How does a small helical protein hold on to a surface that is greasy in the middle and charged around the edge? That is the problem posed by this site on a SpoIIAA-like protein from Stigmatella. Nonpolar side chains must fit together closely enough to exclude water, while nearby charges need either a partner or access to solvent. All structures and binding outcomes described here are computed, not measured.

Target sequence: METEWSFGPHSLSFEAPDTAKFVLRGPLEHAEMLAIRAQLEELRNRQGPLYLLGDVRQSTGYSLESRQAIGAEKERVPYTAVAFFGASFTMKTVSNMILRANSILGRSTGTQAVFMDTEEEARAWLAAQRAKSSSE

Starting binder, a 69-residue minibinder: SEKEIEEEEMRDASKLIEKIIHEYLRERGIEPYSYEGYEEMYNYLLENFDELQEIAKEYLKELRARRAQ

Here is the predicted structure of the unmutated complex.
């Protein structure tokens, strides 16, 4: 089973049983975002609910395409929760405002997203999200 | 703590950006706390992401300069 993929400078890897880790490097182009989404849909179909871990340490200054990925909350996404880590102060600030606007508009149905400082914090938060889903 | 300070700084930067967007909406006759207002805020945040990051960056510099005095 293939567990690692590349999309331009970006990478995606699957960590069984339910974690997809992506690493963004520079701007995320629209075609790359669509390809990543398609791969996540395939993983979810095969493996069940997914929890995403996003390394954005090298993704300073989100591209238009990255902003569209954040804002794709209007449509059902192929994951249950996503935790990003390593975003700059300014990227966290504006991104959190986007997430809040979507939440108020009722667009965050069943999906949770957060920005953490470290990979360890992001993984701990995802573990908490798994626990919530299991108790449902 | 440093984490609590950073969280406060982020809240302050968010309030500044929110105020900028609310002024933009009101100039156009859109009530900020309406459904249309939140839709337009979402669009503004997406379309002006890089510019708003620069505003937040400059504001953060100002906040930290004041704290050091």
């Amino acid at each position: 089973m293939e567990t690692e993929w590349s999309f331009g400078p970006h990478s995606l890897s699957f960590e069984a049983p339910d974690t997809a880790k992506f690493v963004l490097r520079g701007p995320l182009e629209h075609a790359e975002m669509l390809a990543i989404r398609a791969q996540l849909e395939e993983l979810r179909n095969r493996q069940g609910p997914l929890y995403l871990l996003g390394d954005v340490r090298q993704s300073t200054g989100y591209s238009l395409e990255s902003r569209q990925a954040i804002g794709a909350e209007k449509e059902r996404v192929p994951y249950t929760a996503v935790a990003f880590f390593g975003a700059s102060f300014t990227m966290k600030t504006v991104s959190n405002m986007i997430l809040r606007a979507n939440s108020i508009l009722g667009r965050s149905t069943g999906t949770q997203a957060v920005f953490m400082d470290t990979e360890e914090e992001a993984r701990a938060w995802l573990a908490a999200q798994r626990a919530k889903s299991s108790s449902e | 703590s440093e984490k609590e300070i950073e969280e406060e700084e982020m809240r302050d930067a968010s309030k500044l950006i929110e105020k900028i967007i609310h002024e933009y909406l009101r100039e156009r006759g859109i009530e900020p706390y309406s459904y249309e207002g939140y839709e337009e805020m979402y669009n503004y945040l997406l379309e002006n992401f890089d510019e708003l990051q620069e505003i937040a960056k400059e504001y953060l510099k100002e906040l930290r300069a004041r704290r050091a005095q």

The binder lays two helices against the site. The first meets target residues including Phe89, Thr93 and Met97, and the second runs from target Leu105 past Ile98 and Arg67 to Thr90. Each mutant is compared with the working design, the best sequence found up to that point.

## Mutant 1: Y35R

Binder Tyr35, on the second helix, rests against target Leu105. Y35R is predicted to leave binding about as it is. The arginine keeps that contact and hydrogen-bonds to the Leu105 backbone, while the salt bridge from binder Glu39 to target Arg107 disappears. Gain and loss may cancel, or both may matter little. Tyr35 stays.

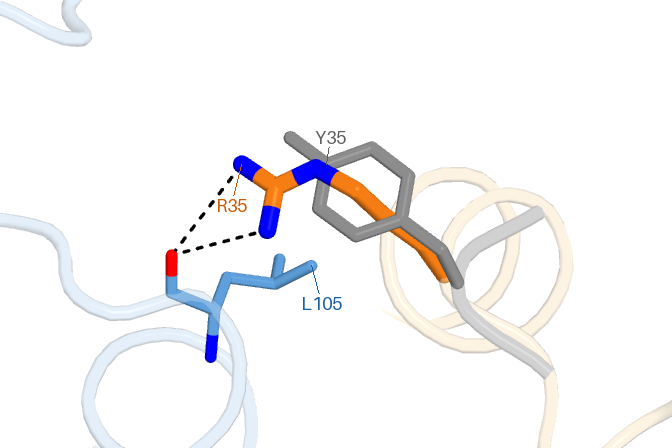
Y35R beside target Leu105, with the old side chain in gray, the new one in orange and target residues in blue. These views use one predicted model apiece and draw its polar contacts as dashes; the text goes by what most predictions agree on, which may be fewer bonds.

## Mutant 2: I17M

On the first helix, binder Ile17 touches target Met97. Under I17M, the predicted affinity moves downward. Methionine reaches target Thr93 and Val94 as well as Met97, but touching more is not the same as fitting better. Its flexible chain may cost more to hold still than the compact, branched isoleucine, which is retained.

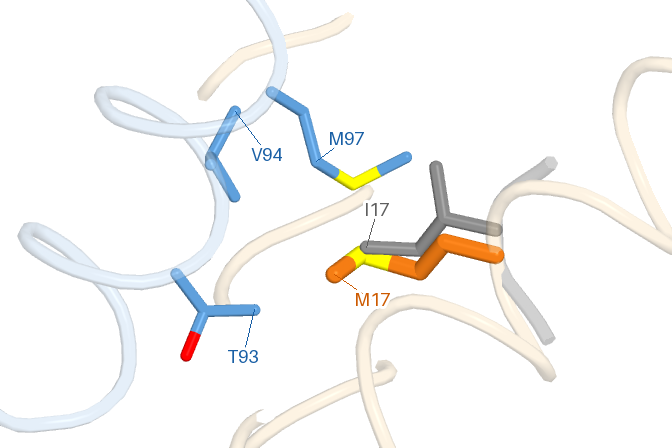
I17M with target Thr93, Val94 and Met97.

## Mutant 3: Y35M

Y35M replaces the binder's aromatic ring next to target Leu105 with a slender nonpolar chain. The modelled interface is plausibly as stable as before. Methionine lies against Leu105 too, suggesting that this contact does not require a ring. The working design is unchanged.

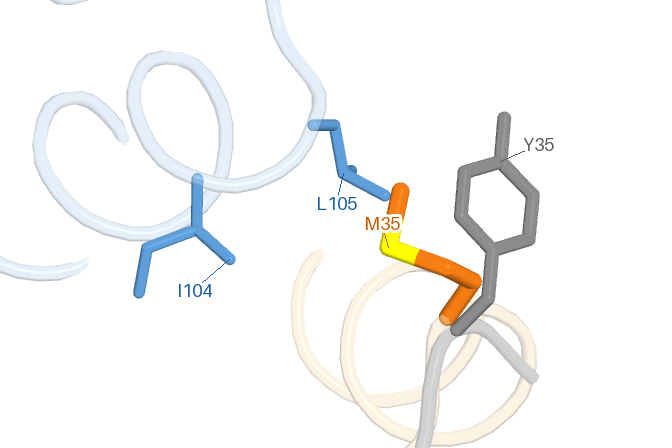
Y35M near target Ile104 and Leu105.

## Mutant 4: L46K

Binder Leu46, on the second helix, sits against target Arg67 and Ile98 and hydrogen-bonds to Arg67 through its backbone. L46K leaves predicted binding much the same. Lysine preserves the backbone bond, which needs no particular side chain, but leans on target Gln68 instead, probably keeping its charge near water. Binder Lys3 gains a salt bridge to target Asp117, and binder Tyr42 stops pressing on target Gly71. The edit is not adopted.

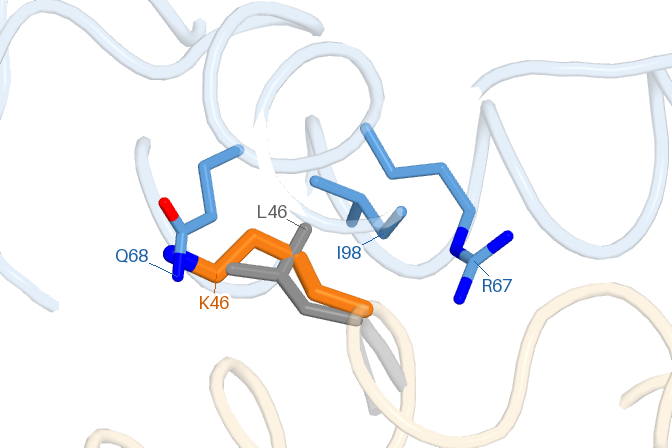
L46K among target Arg67, Gln68 and Ile98.

## Mutant 5: Y42P

Binder Tyr42 spans target Gly71, Ile98 and Asn102, with a hydrogen bond to the Gly71 backbone. Under Y42P, the computed affinity falls. Proline retains only the Ile98 contact, and the binder shifts on the target, exchanging several contacts elsewhere. Proline both removes the large ring and lacks the backbone NH that a helix uses for hydrogen bonding, so either could be responsible. Tyr42 is kept.

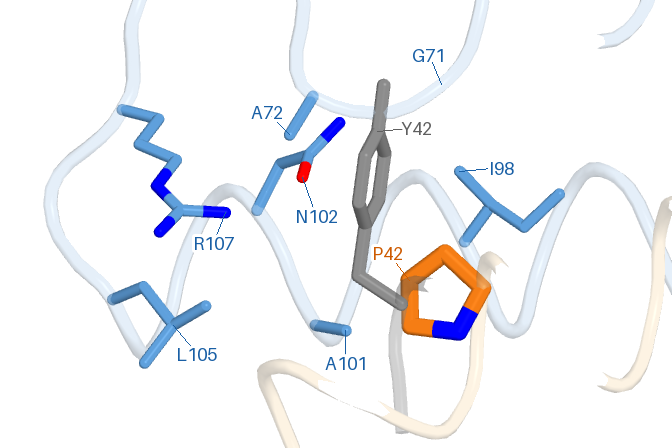
Y42P with nearby target residues, including Gly71, Ile98 and Asn102.

## Mutant 6: A56V

Farther along the second helix, binder Ala56 touches target Thr90. After A56V, the interface is predicted to be about equally stable. Valine also reaches target Phe89 and Thr93, and binder Leu52 meets target Val94, but binder Ala13 loses Phe89. A little extra bulk seems to rearrange the packing without improving it, and alanine remains.

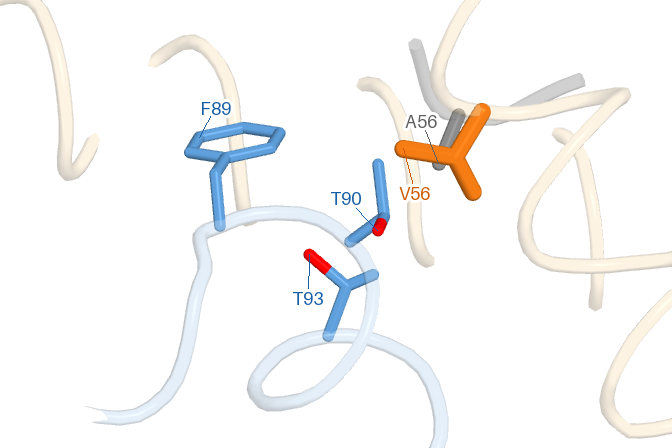
A56V with target Phe89, Thr90 and Thr93.

## Mutant 7: A13L

Binder Ala13 faces target Phe89 from the first helix. A13L has no clear effect on predicted binding. Leucine touches the same ring, binder Lys57 comes against target Thr90, and the salt bridge from binder Lys3 to target Glu121 is lost. There appears to be room for a larger side chain but little reward for it, so the edit is set aside.

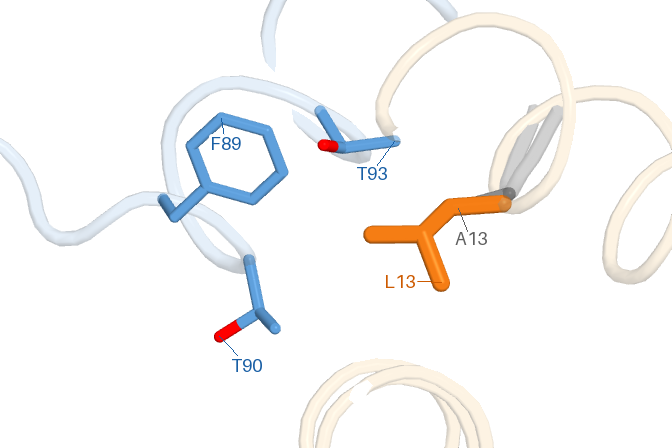
A13L near target Phe89, Thr90 and Thr93.

## Mutant 8: Y35W

Y35W enlarges the binder ring that lies on target Leu105. The predicted affinity does not move appreciably. Tryptophan makes the same contact, as arginine and methionine do. Such indifference suggests an edge position where any of several long side chains can cover the leucine. Tyrosine stays in place.

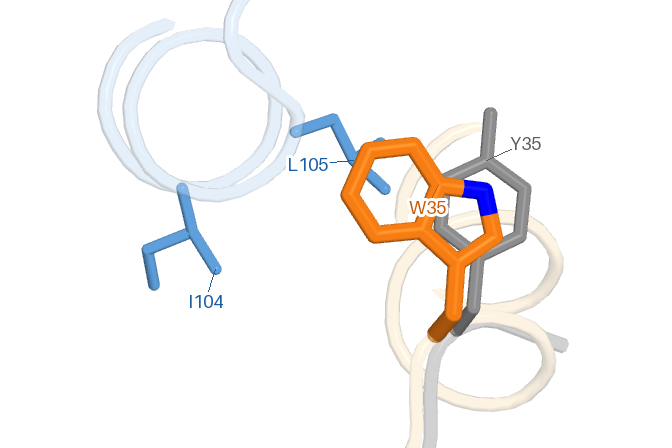
Y35W beside target Ile104 and Leu105.

## Mutant 9: L45W

Binder Leu45, on the second helix, nestles against target Met97 and Ile98. The modelled interface after L45W is plausibly far less stable. Tryptophan keeps both neighbours and adds target Ala101. Binder Tyr42 now touches target Arg107 and binder Leu52 touches target Val94, while binder Met10 loses target Thr93. The bulky ring probably forces the surrounding core into a poorer fit. Leu45 is retained.

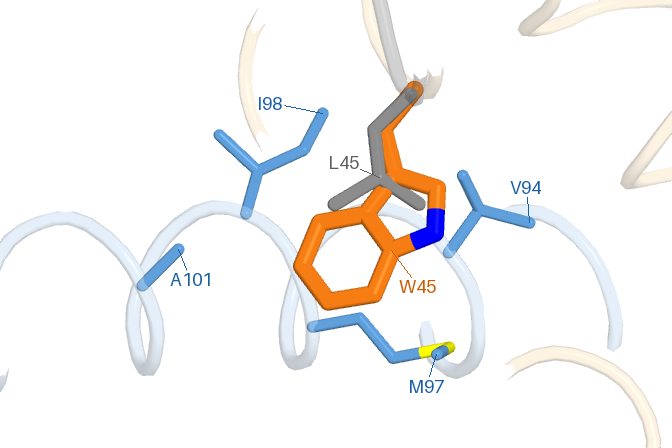
L45W against target Val94, Met97, Ile98 and Ala101.

## Mutant 10: E18K

Binder Glu18, on the first helix, only grazes target Met97. E18K reverses its charge and is predicted to leave binding essentially unchanged. Lysine is just as distant a neighbour of Met97. With no charged partner on the target, the sign of this charge probably matters little. The working design keeps glutamate.

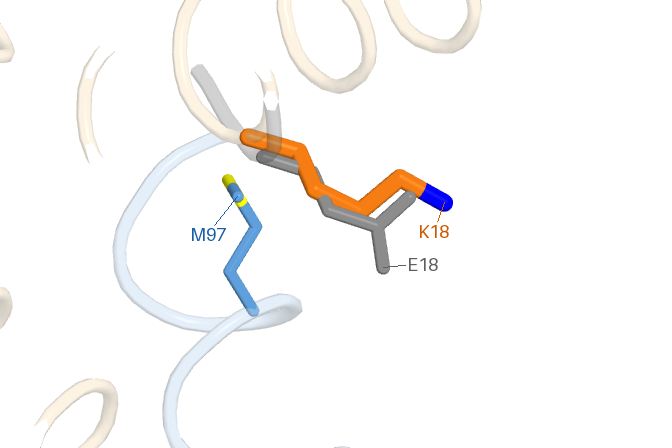
E18K near target Met97.

## Mutant 11: L45F

L45F puts a phenyl ring where the binder's leucine meets target Met97 and Ile98. Under this edit, the predicted affinity drops sharply. As with tryptophan, the ring reaches target Ala101, binder Leu52 meets target Val94, and binder Met10 loses target Thr93. A new salt bridge from binder Lys3 to target Asp117 does not compensate. Both aromatics are hydrophobic, so size and shape are the likely trouble. Leucine stays.

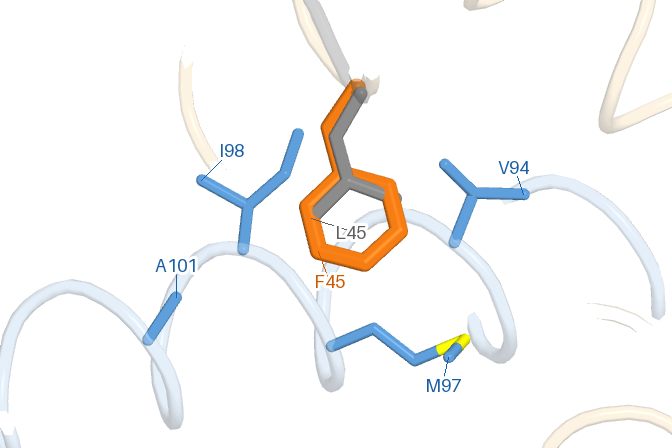
L45F against target Val94, Met97, Ile98 and Ala101.

## Mutant 12: M10I

Binder Met10 extends from the first helix to target Phe89, Lys92 and Thr93. After M10I, the computed interface is plausibly as stable as before. The shorter isoleucine gives up Lys92 but holds the other contacts, and binder Lys3 pairs with target Asp117. Covering Phe89 and Thr93 may be this position's main job. The edit is not carried forward.

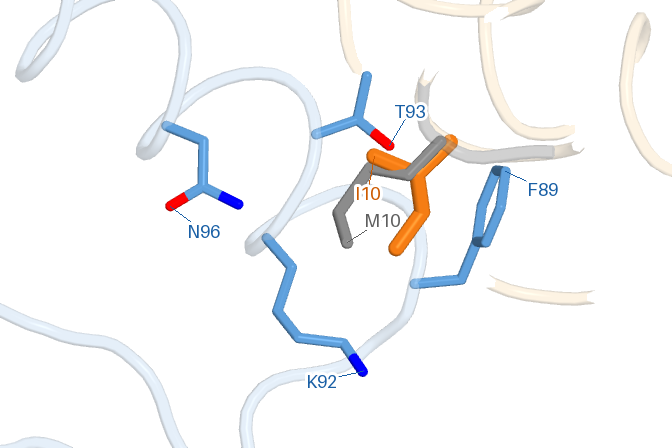
M10I with target Phe89, Lys92, Thr93 and Asn96.

## Mutant 13: E47I

Binder Glu47, on the second helix, has no consistent contact with the target. E47I is predicted to strengthen binding. Isoleucine merely brushes target Leu64 and Arg67, and binder Tyr42 no longer presses on target Gly71, so the contacts do not really explain the gain. One possibility is that a nonpolar group suits the neighbourhood of Leu64 better than an unpaired charge. The E47I mutant becomes the working design.

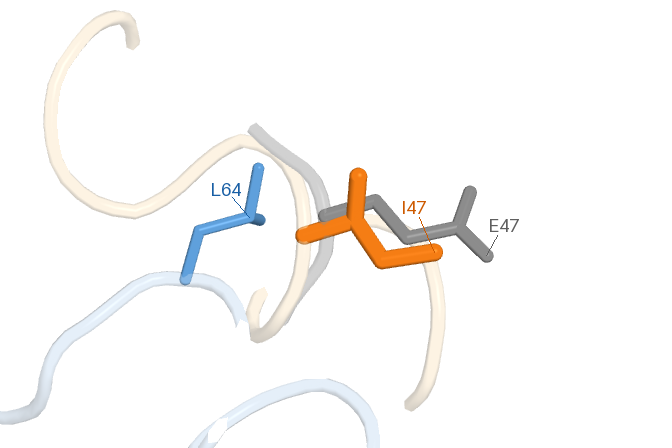
E47I near target Leu64.

## Mutant 14: D50M

One helical turn along, binder Asp50 forms a salt bridge with target Arg67. Under D50M, made alongside Ile47, the predicted affinity moves downward. Methionine makes only glancing contact with target Thr60 and Arg67. The likely cost is that the arginine loses its countercharge and receives almost no packing in exchange. Asp50 is kept.

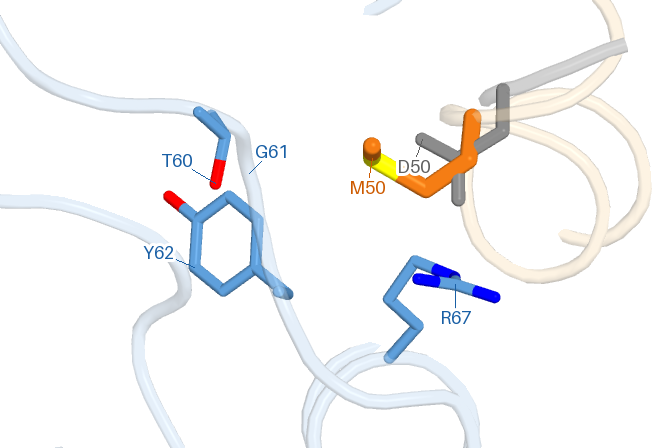
D50M with target Thr60, Gly61, Tyr62 and Arg67.

## Mutant 15: N43L

Binder Asn43, also on the second helix, lies just within reach of target Gly71. The modelled interface after N43L is plausibly more stable. Leucine settles against Gly71, where the absence of a side chain leaves the target's helix open to close approach. Leucine can cover that surface without stranding polar groups, and it favors a helix more than asparagine does. Both effects may contribute. N43L joins E47I in the working design.

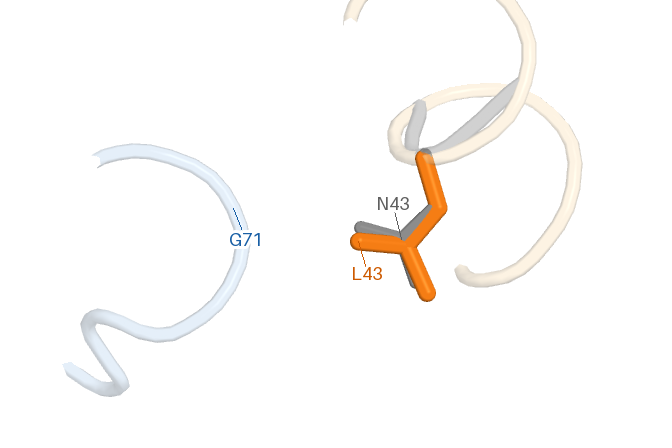
N43L beside target Gly71.

## Mutant 16: A56R

A56R places a long, charged side chain where the binder's alanine touches target Thr90. The edit is predicted to weaken binding greatly. No reliable bound arrangement emerges, so new contacts cannot be described. Since valine is tolerated here, arginine's length or charge probably suits the close quarters near target Phe89 and Thr90 poorly. Ala56 remains.

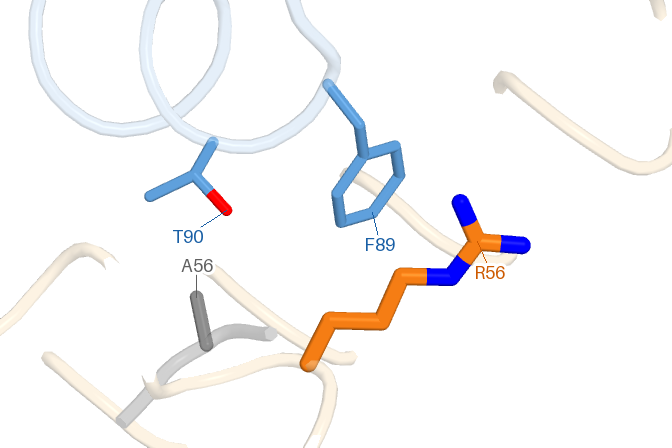
A56R with target Phe89 and Thr90.

## The resulting design

The best design overall carries E47I and N43L. It is predicted to bind better than the starting sequence, and its interface is modelled with confidence.

Final sequence: SEKEIEEEEMRDASKLIEKIIHEYLRERGIEPYSYEGYEEMYLYLLINFDELQEIAKEYLKELRARRAQ

In this complex, binder Leu43 covers target Gly71, while binder Ile47 rests on target Gln68 and hydrogen-bonds to Arg67 through its backbone. Binder Tyr42 now lies against target Ile98, Asn102 and Leu105, without its original hydrogen bond to Gly71.

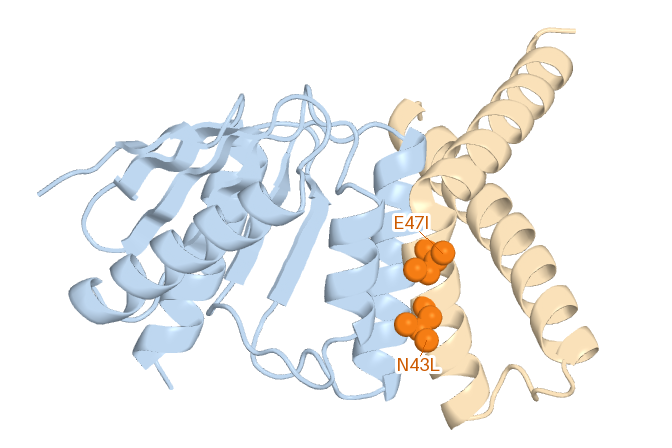
The whole final complex, with the target in pale blue, the binder in pale orange and the side chains changed by N43L and E47I as orange spheres.

## What this target wants

The predictions favor a closely fitted nonpolar core over target Met97 and Ile98, with isoleucine at binder position 17, tyrosine at 42 and leucine at 45. Binder Phe49 and Gln53 continue the interface across target Val94, Met91 and Thr90, though neither is tested by an edit. Beside the core, the predictions favor aliphatic side chains at binder positions 43 and 47, facing the target stretch from Leu64 to Gly71, together with aspartate at 50 to pair with target Arg67. Binder position 56 does best with something small and uncharged.

Binder positions 10, 13, 18, 35 and 46 accept the replacements tried, with no clear predicted gain. The changes to avoid are aromatic rings at 45 and arginine at 56 above all, followed by proline at 42, methionine at 17 and loss of the acid at 50. Added contacts alone are a poor guide: the predictions favor preserving the fit of the core and extending nonpolar coverage at its border near target Gly71.